User: How does this starting minibinder sit on its target, a bacterial 8-oxo-dGTP diphosphatase?

Target: MQKVTAGLLVREGRVLIALRKAGKHMGRKWEFPGGKIQPGESPEECLRRELAEELDIEARIGGLVGTARWSNGVVDLEILLYRAEYLSGSFTLHDHEALAWVAPGQLESYDLADSDRELARQAINALQP

Starting design: QEATIRMFALIYLIFRKAAANGGGEVIFNPKSMSPAAREFYRALKNSPPEEYERIFREFLRRQ

In silico complex, binder last:
């Protein structure tokens, strides 16, 4: 089981999602930004590093919002969704095609990756007033 | 070519979706776009939503 982090960034009531670059096995799907946890790395350290690497931003990592599992029969992943507070940085895209700031009620209208669709439902519930 | 037209369509649809959903900033990675796609992206980014279809058709005609 490979563990992956994902970040729930919120700004002015909108949530950040990122469009994966086109690829042979993935297609273009929207996701919460994040990545694989490396040996010896906490989930919080992982997400902070991934946001810096992927988007050139600094973020304070908060609490766990939800989890999802994904499997294609060969690879099993557990995705851990954490709150992330933007502190500084440019949102320069290194690994993604696009970014969008999306109202929570509109998240499910985007072509989200399967696991990220489940995470989106959990995020929507967590962000309800 | 066909890849450029697909990128125009992607950019257009995402801008249309953001506009229909009350506006939200959309940022595309310029490194993943051809010069024509970057020009199109900038044109939409600097225009009100009611101009999107006209701009899209204009850029398609150039291909």
């Amino acid at each position: 089981m490979q563990k992956v982090t994902a970040g729930l960034l919120v700004r002015e009531g909108r949530v950040l999602i990122a469009l994966r670059k086109a690829g042979k096995h993935m297609g273009r799907k929207w996701e919460f930004p994040g990545g694989k946890i490396q040996p010896g790395e906490s989930p919080e350290e992982c997400l902070r590093r991934e946001l810096a690497e992927e988007l050139d931003i600094e973020a304070r990592i908060g609490g766990l919002v939800g989890t999802a599992r994904w499997s294609n029969g060969v690879v099993d992943l557990e995705i851990l969704l954490y709150r992330a507070e933007y502190l500084s940085g440019s949102f320069t895209l290194h690994d993604h095609e696009a970014l969008a700031w999306v109202a929570p009620g509109q998240l499910e209208s985007y072509d989200l990756a399967d696991s990220d669709r489940e995470l989106a439902r959990q995020a929507i519930n967590a962000l309800q007033p | 070519q066909e890849a450029t037209i697909r990128m125009f369509a992607l950019i257009y649809l995402i801008f249309r979706k953001a506009a229909a959903n009350g506006g939200g900033e959309v940022i595309f990675n310029p490194k993943s776009m051809s010069p024509a796609a970057r020009e199109f992206y900038r044109a939409l980014k600097n225009s009100p939503p009611e101009e999107y279809e006209r701009i899209f058709r204009e850029f398609l005609r150039r291909q």

Advisor: The structures and binding effects that follow are all computer predictions, not measurements. Along the binder's first helix, L10 rests on target L19 and R28, I14 on W30, K17 on Y110 and N21 on Q106. K17 also hydrogen-bonds to the backbone of target S109. In the following loop, the G22 and G23 backbones bond to target R14, and E25 forms a salt bridge with R11.

Binder E25, I27 and N29 pair backbone to backbone with target W101, L99 and E97, like an added strand, while F28 lies against A98. N29 also bonds to the target backbone at L93 and H96, and binder S32 to E97.

User: What does the mutation I27R do?

Advisor: Predicted binding is improved. Arginine keeps the strand's backbone pairing with target L99, lies against that leucine, and reaches the backbone of S90 and F91. Its long stem and hydrogen-bonding tip probably suit a greasy patch bordered by carbonyls. This variant becomes the working design.

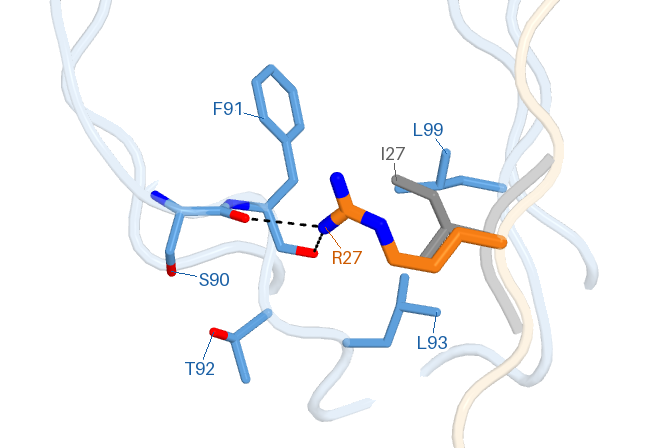
I27R near target S90, F91 and L99, with the old side chain gray, the new one orange and target residues blue. Here and below, any dashes link polar atoms that lie close in one sampled model; the text goes by what most predictions agree on, which may be fewer bonds.

User: And E25P, in the loop?

Advisor: It is predicted to be deleterious, so E25 stays. Proline keeps glutamate's packing and backbone bond with target W101, but binder R27 loses contact with L99. The rigid ring may shift the neighboring strand.

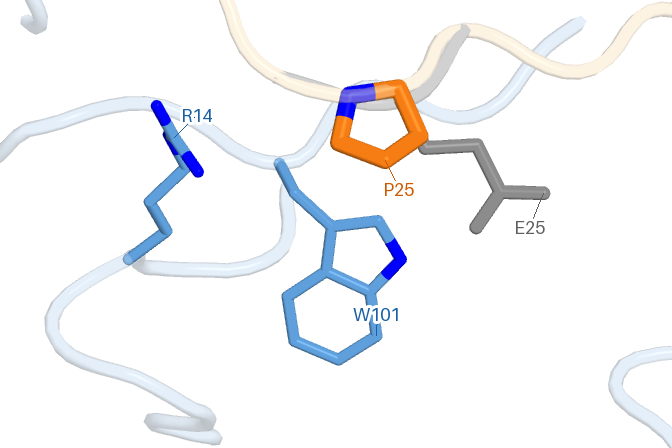
E25P beside target R14 and W101.

User: How does L10N fare?

Advisor: Predicted binding is much weaker, and it is dropped. Leucine lies against target L19 and R28, whereas this variant has no dependable docked position. A polar amide is probably a poor substitute on that greasy surface.

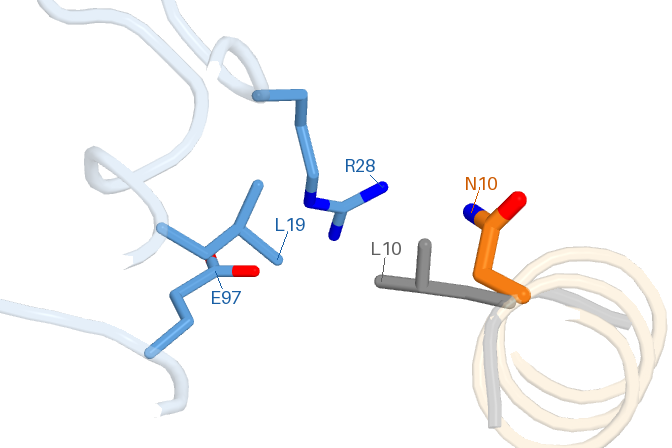
L10N laid onto the earlier design's pose, near target L19, R28 and E97.

User: What about N21H?

Advisor: Predicted binding is reduced, so N21 remains. Both side chains touch target Q106, which leaves the difference unexplained.

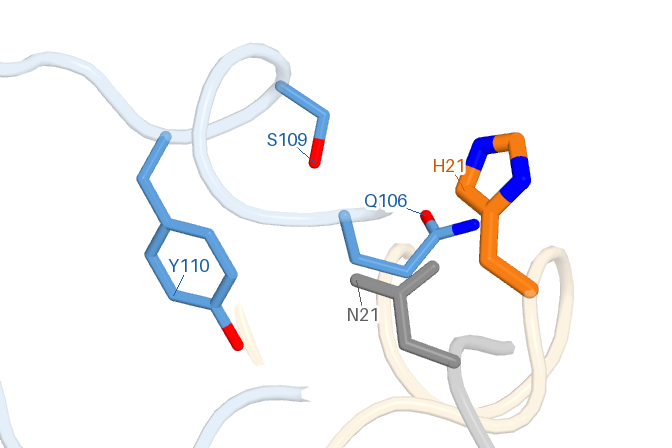
N21H with target Q106, S109 and Y110.

User: Suppose K17R, N21L, E25K and R27E come together?

Advisor: The set is predicted to be highly damaging and is discarded. No reliable complex emerges. The original residues meet target S109, Y110, Q106, W101 and the patch around L99. Glutamate at 27 cannot donate arginine's bonds to backbone carbonyls, but any of the mutations could be responsible.

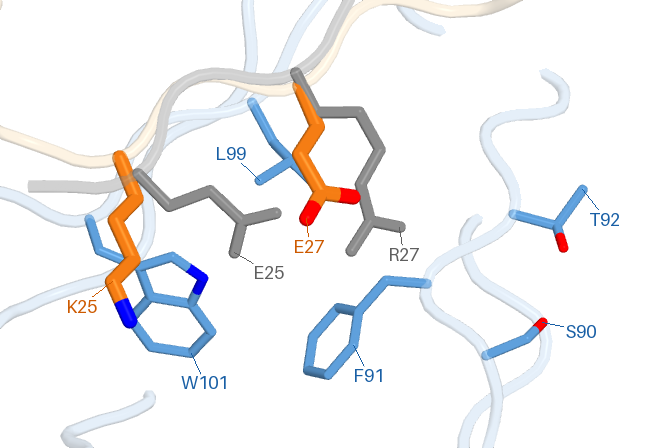
R27E and E25K near target S90, F91, L99 and W101.

User: And I14N, R27N, F28Y and N29D?

Advisor: Predicted binding is far weaker, leaving the working design as it is. The variant's placement is uncertain. Asparagine at 14 puts a polar group where isoleucine covers target W30, and aspartate at 29 lacks the amide that can donate to the L93 and H96 backbone. Those costs are plausible but inseparable from the changes beside target L99 and A98.

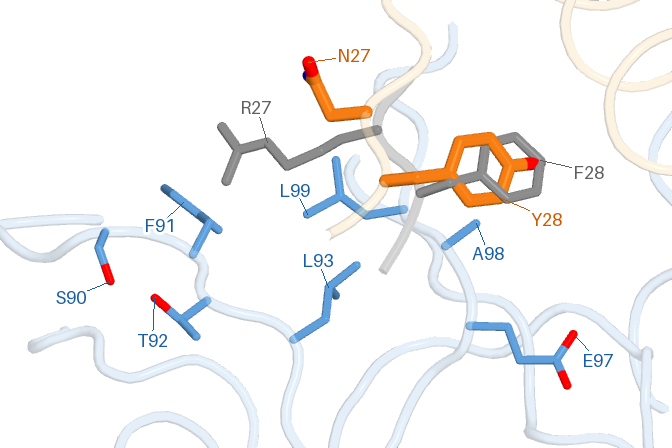
R27N and F28Y laid onto the earlier design's pose, near target F91, A98 and L99.

User: What happens with E25D?

Advisor: It is predicted to be deleterious, and glutamate is kept. Aspartate has the same charge, packing and backbone bond with target W101. The contacts give no reason, though negative charge alone appears insufficient.

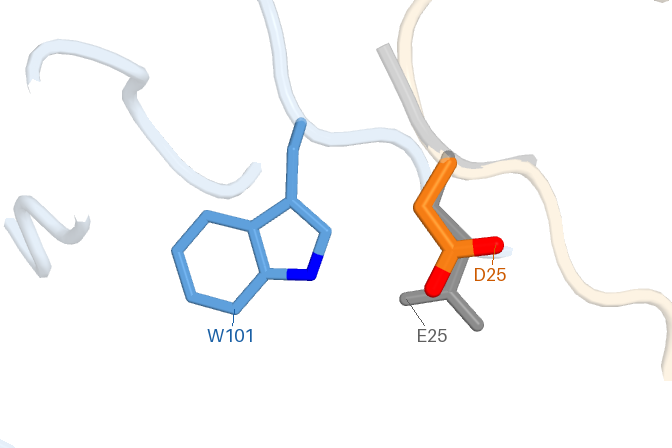
E25D against target W101.

User: And N29A?

Advisor: Predicted binding is weaker, so N29 stays. Asparagine touches target L93 and E97 and bonds to the backbone of L93 and H96. Alanine has no side-chain group for those bonds, which may be why the variant cannot be placed with confidence.

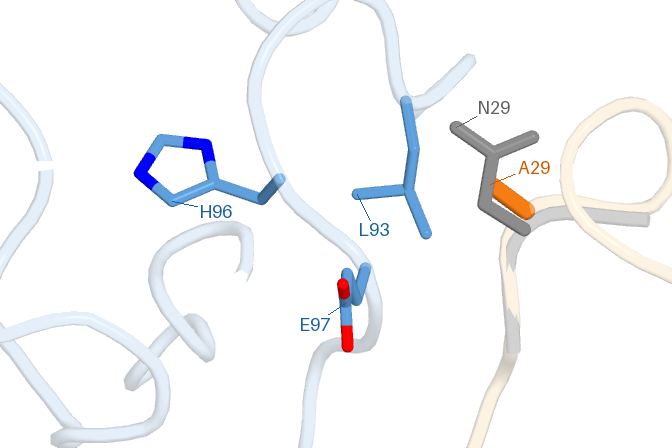
N29A near target L93, H96 and E97.

User: What about L10V, K17L, N29Q and S32Y together?

Advisor: They are predicted to be strongly deleterious and are set aside. No trustworthy binding mode results. Valine has less reach toward target L19, leucine cannot make lysine's bond to S109, and glutamine moves the amide that meets L93 and H96. Tyrosine adds bulk where serine only grazes E97. No single cause can be picked out.

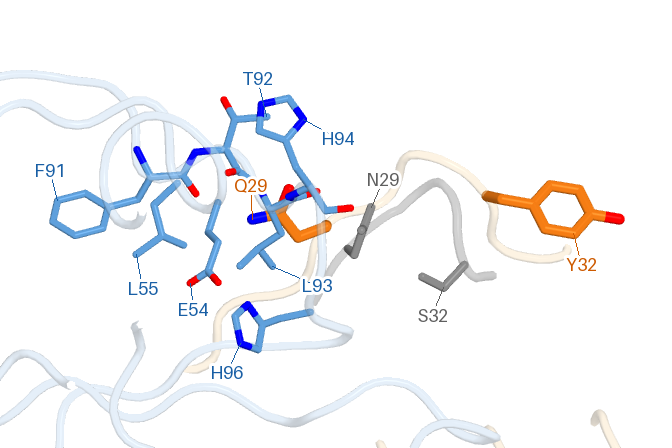
N29Q and S32Y laid onto the earlier design's pose, near target L93, H94 and H96.

User: How about R27I with F28M?

Advisor: Predicted binding is stronger, making this the working design. Isoleucine gives up the bonds to target S90 and F91 but holds on to L99. Methionine takes phenylalanine's place on A98, and binder K17 gains packing and a further hydrogen bond with S109.

With I27 restored, this variant differs from the start only by F28M, and it outranks a design that already beats the start. That points to methionine, whose flexible chain may fit over the small target alanine better than a ring.

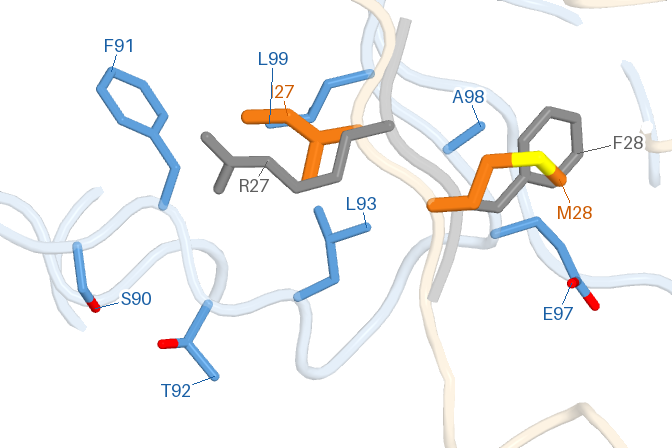
R27I and F28M with target F91, A98 and L99.

User: What does K17Q do?

Advisor: It is predicted to be neutral, and K17 is retained. Glutamine loses lysine's additional contacts with target S109 but still bonds to its backbone and lies on Y110. A long hydrogen-bond donor seems sufficient, even without charge.

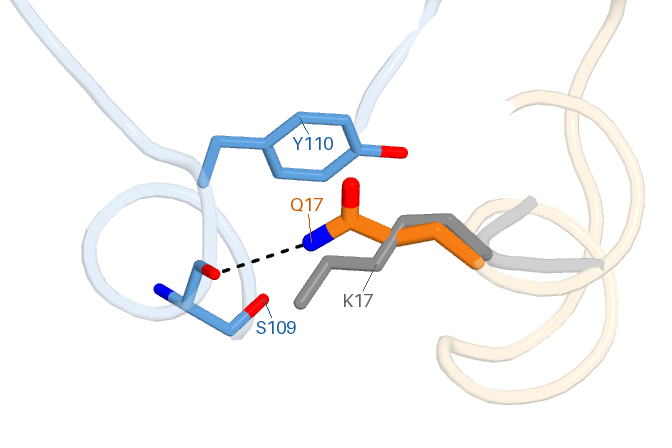
K17Q beside target S109 and Y110.

User: And N29L?

Advisor: Predicted binding is sharply reduced, so it is not adopted. The variant lacks a credible docked arrangement. Leucine is close to asparagine in size but, like alanine, cannot bond through its side chain to target L93 and H96, suggesting that the amide matters.

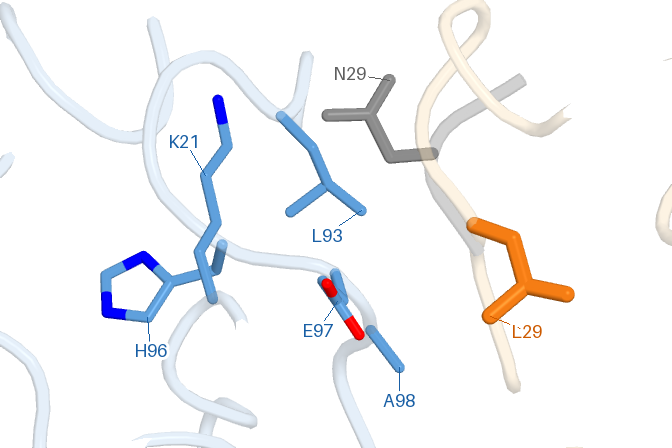
N29L near target L93, H96 and E97.

User: What comes of K17P, N21A, E25H and I27W?

Advisor: This combination is predicted to be very damaging and is left behind. Its position on the target is unresolved. Proline may distort the helix facing target S109 and Y110, alanine offers Q106 less surface, and the new rings may crowd the pairing with W101 and L99. Their effects cannot be separated.

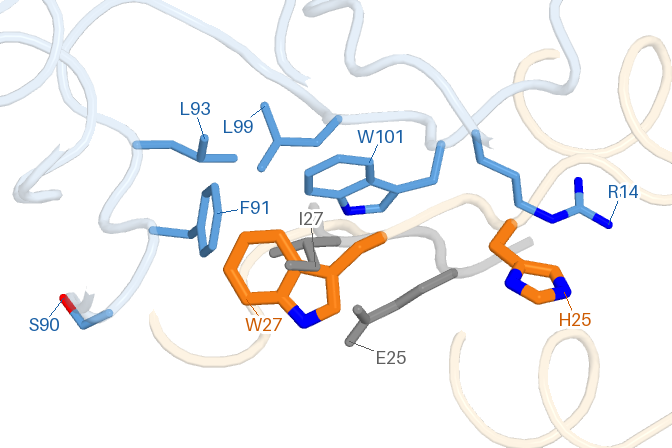
I27W and E25H near target F91, L99 and W101.

User: And K17R, A18P, G23H and E25L?

Advisor: Predicted binding is much weaker, and none is kept. Again there is no reliable placement. A18 and G23 only brush target Y110 and R14, but proline could break the helix and losing glycine could strain the turn. The changes facing target S109 and W101 may also contribute.

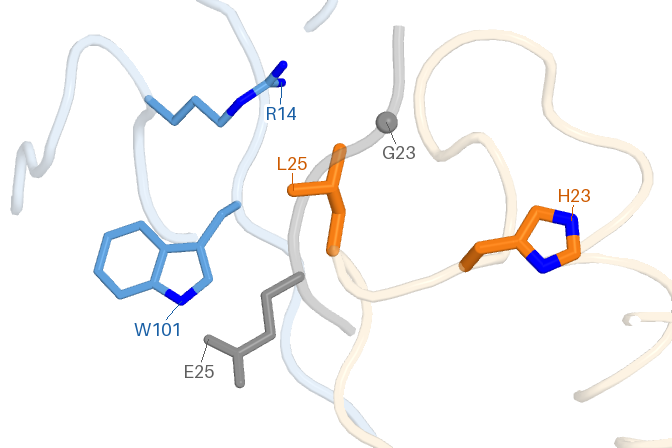
E25L and G23H near target R14 and W101.

User: What about L13A?

Advisor: It is predicted to be beneficial and joins the working design. Neither leucine nor alanine touches the target consistently, so the contacts don't explain it. An effect on how the binder's helix settles is possible.

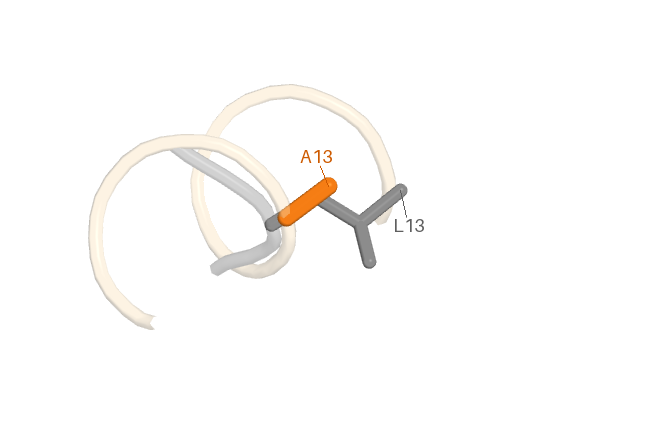
L13A, with no target residue close enough to be drawn.

User: And S32L?

Advisor: Predicted binding is improved, and L32 is carried forward. Serine has no lasting target contact in the working design, whereas leucine lies against target K21 and E97, probably using the carbon stems of those charged residues. Binder K31 also gains a hydrogen bond to target H94.

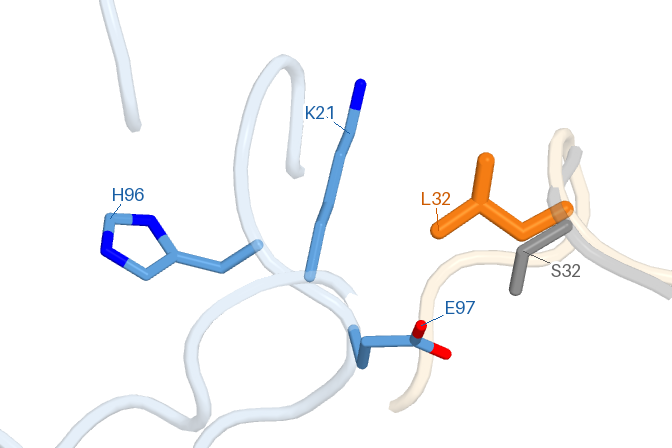
S32L with target K21, H96 and E97.

User: How do R6E, A9R, N46A and I55L fare together?

Advisor: The group is predicted to be advantageous, and all four enter the working design. These helical positions have no persistent target contact before or after. Binder L10 gains packing on target L19, while binder N21 loses a hydrogen bond to S109. The benefit seems indirect, and no one mutation can be credited.

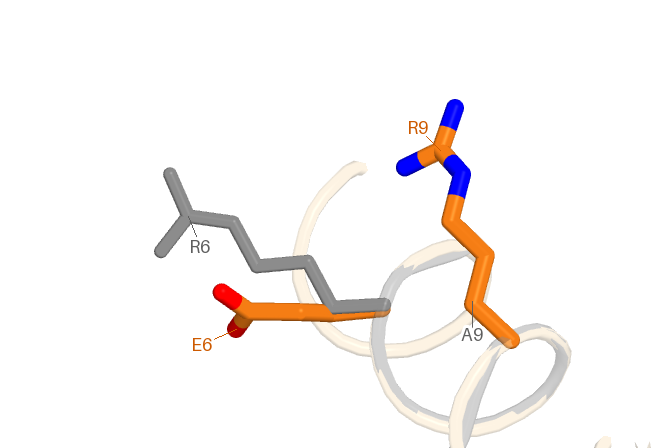
R6E and A9R, with no target residue close enough to be drawn.

User: What about A18E with N21R?

Advisor: Predicted binding is greatly reduced, so both are rejected. E18 bonds to target Y110, which alanine only skims. R21 extends beyond asparagine's contact with Q106, touching V102 and bonding to Q106, Y110 and the W101 backbone. However, it brings positive charge close to target R14. The binder also loses the G22 bond to R14, the E25 salt bridge with R11 and the K17 packing on S109. Repulsion and a displaced loop may outweigh the additions, though neither mutation is tested alone.

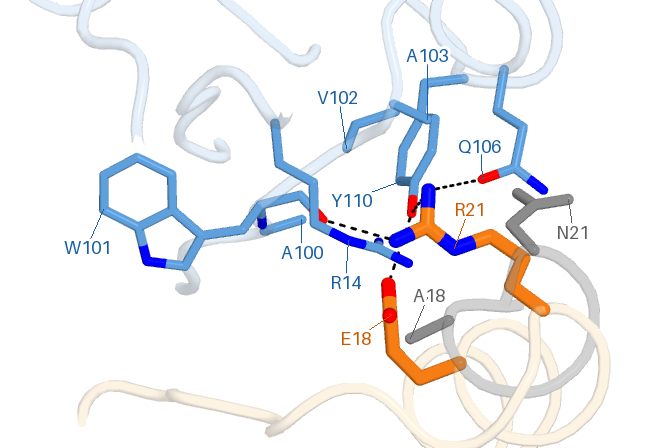
N21R and A18E among target R14, W101, Q106 and Y110.

User: And G24W with I27V?

Advisor: The pair is predicted to be severely damaging and is not kept. Tryptophan rests on target A100, where glycine hardly meets R14 and W101. Valine holds L99 but loses isoleucine's contact with F91. The binder's G22 bond, E25 salt bridge and K17 packing on S109 again disappear. A disturbed turn, a shorter side chain at 27, or both could be responsible.

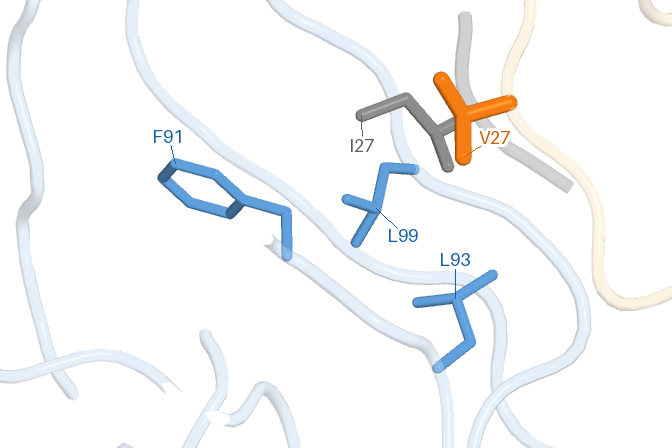
I27V near target F91, L93 and L99.

User: Which design comes out best overall?

Advisor: The one carrying R6E, A9R, L13A, F28M, S32L, N46A and I55L. Its predicted binding is much stronger than the starting design's, and its interface is modelled with confidence.

Final design: QEATIEMFRLIYAIFRKAAANGGGEVIMNPKLMSPAAREFYRALKASPPEEYERLFREFLRRQ

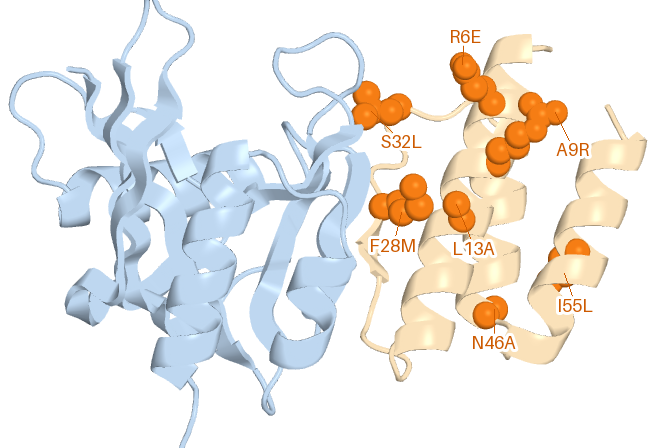
The whole final complex, with the target pale blue, the binder pale orange and side chains that differ from the start as orange spheres.

User: What does this target want from a binder?

Advisor: The predictions favor backbone pairing with target E97, L99 and W101, supported by a helix alongside. The clearest side-chain preferences are binder N29, whose amide meets the backbone of target L93 and H96, and a hydrophobic L10 against L19 and R28. Binder I14 covers target W30, though it is never changed alone.

Along the strand and following loop, they favor methionine at binder 28 over target A98 and leucine at 32 against K21 and E97. Position 27 accepts isoleucine or arginine beside target F91 and L99. Position 17 takes lysine or glutamine to reach target S109 and Y110. Asparagine is preferred at 21, by target Q106, and glutamate at 25, by R11 and W101.

They argue against losing the amide at binder 29, a polar residue at 10, histidine at 21, and proline or aspartate at 25. Less certainly, since the evidence comes from combined mutations, they disfavor proline in the first helix, bulk in the glycine turn, and positive charge near target R14.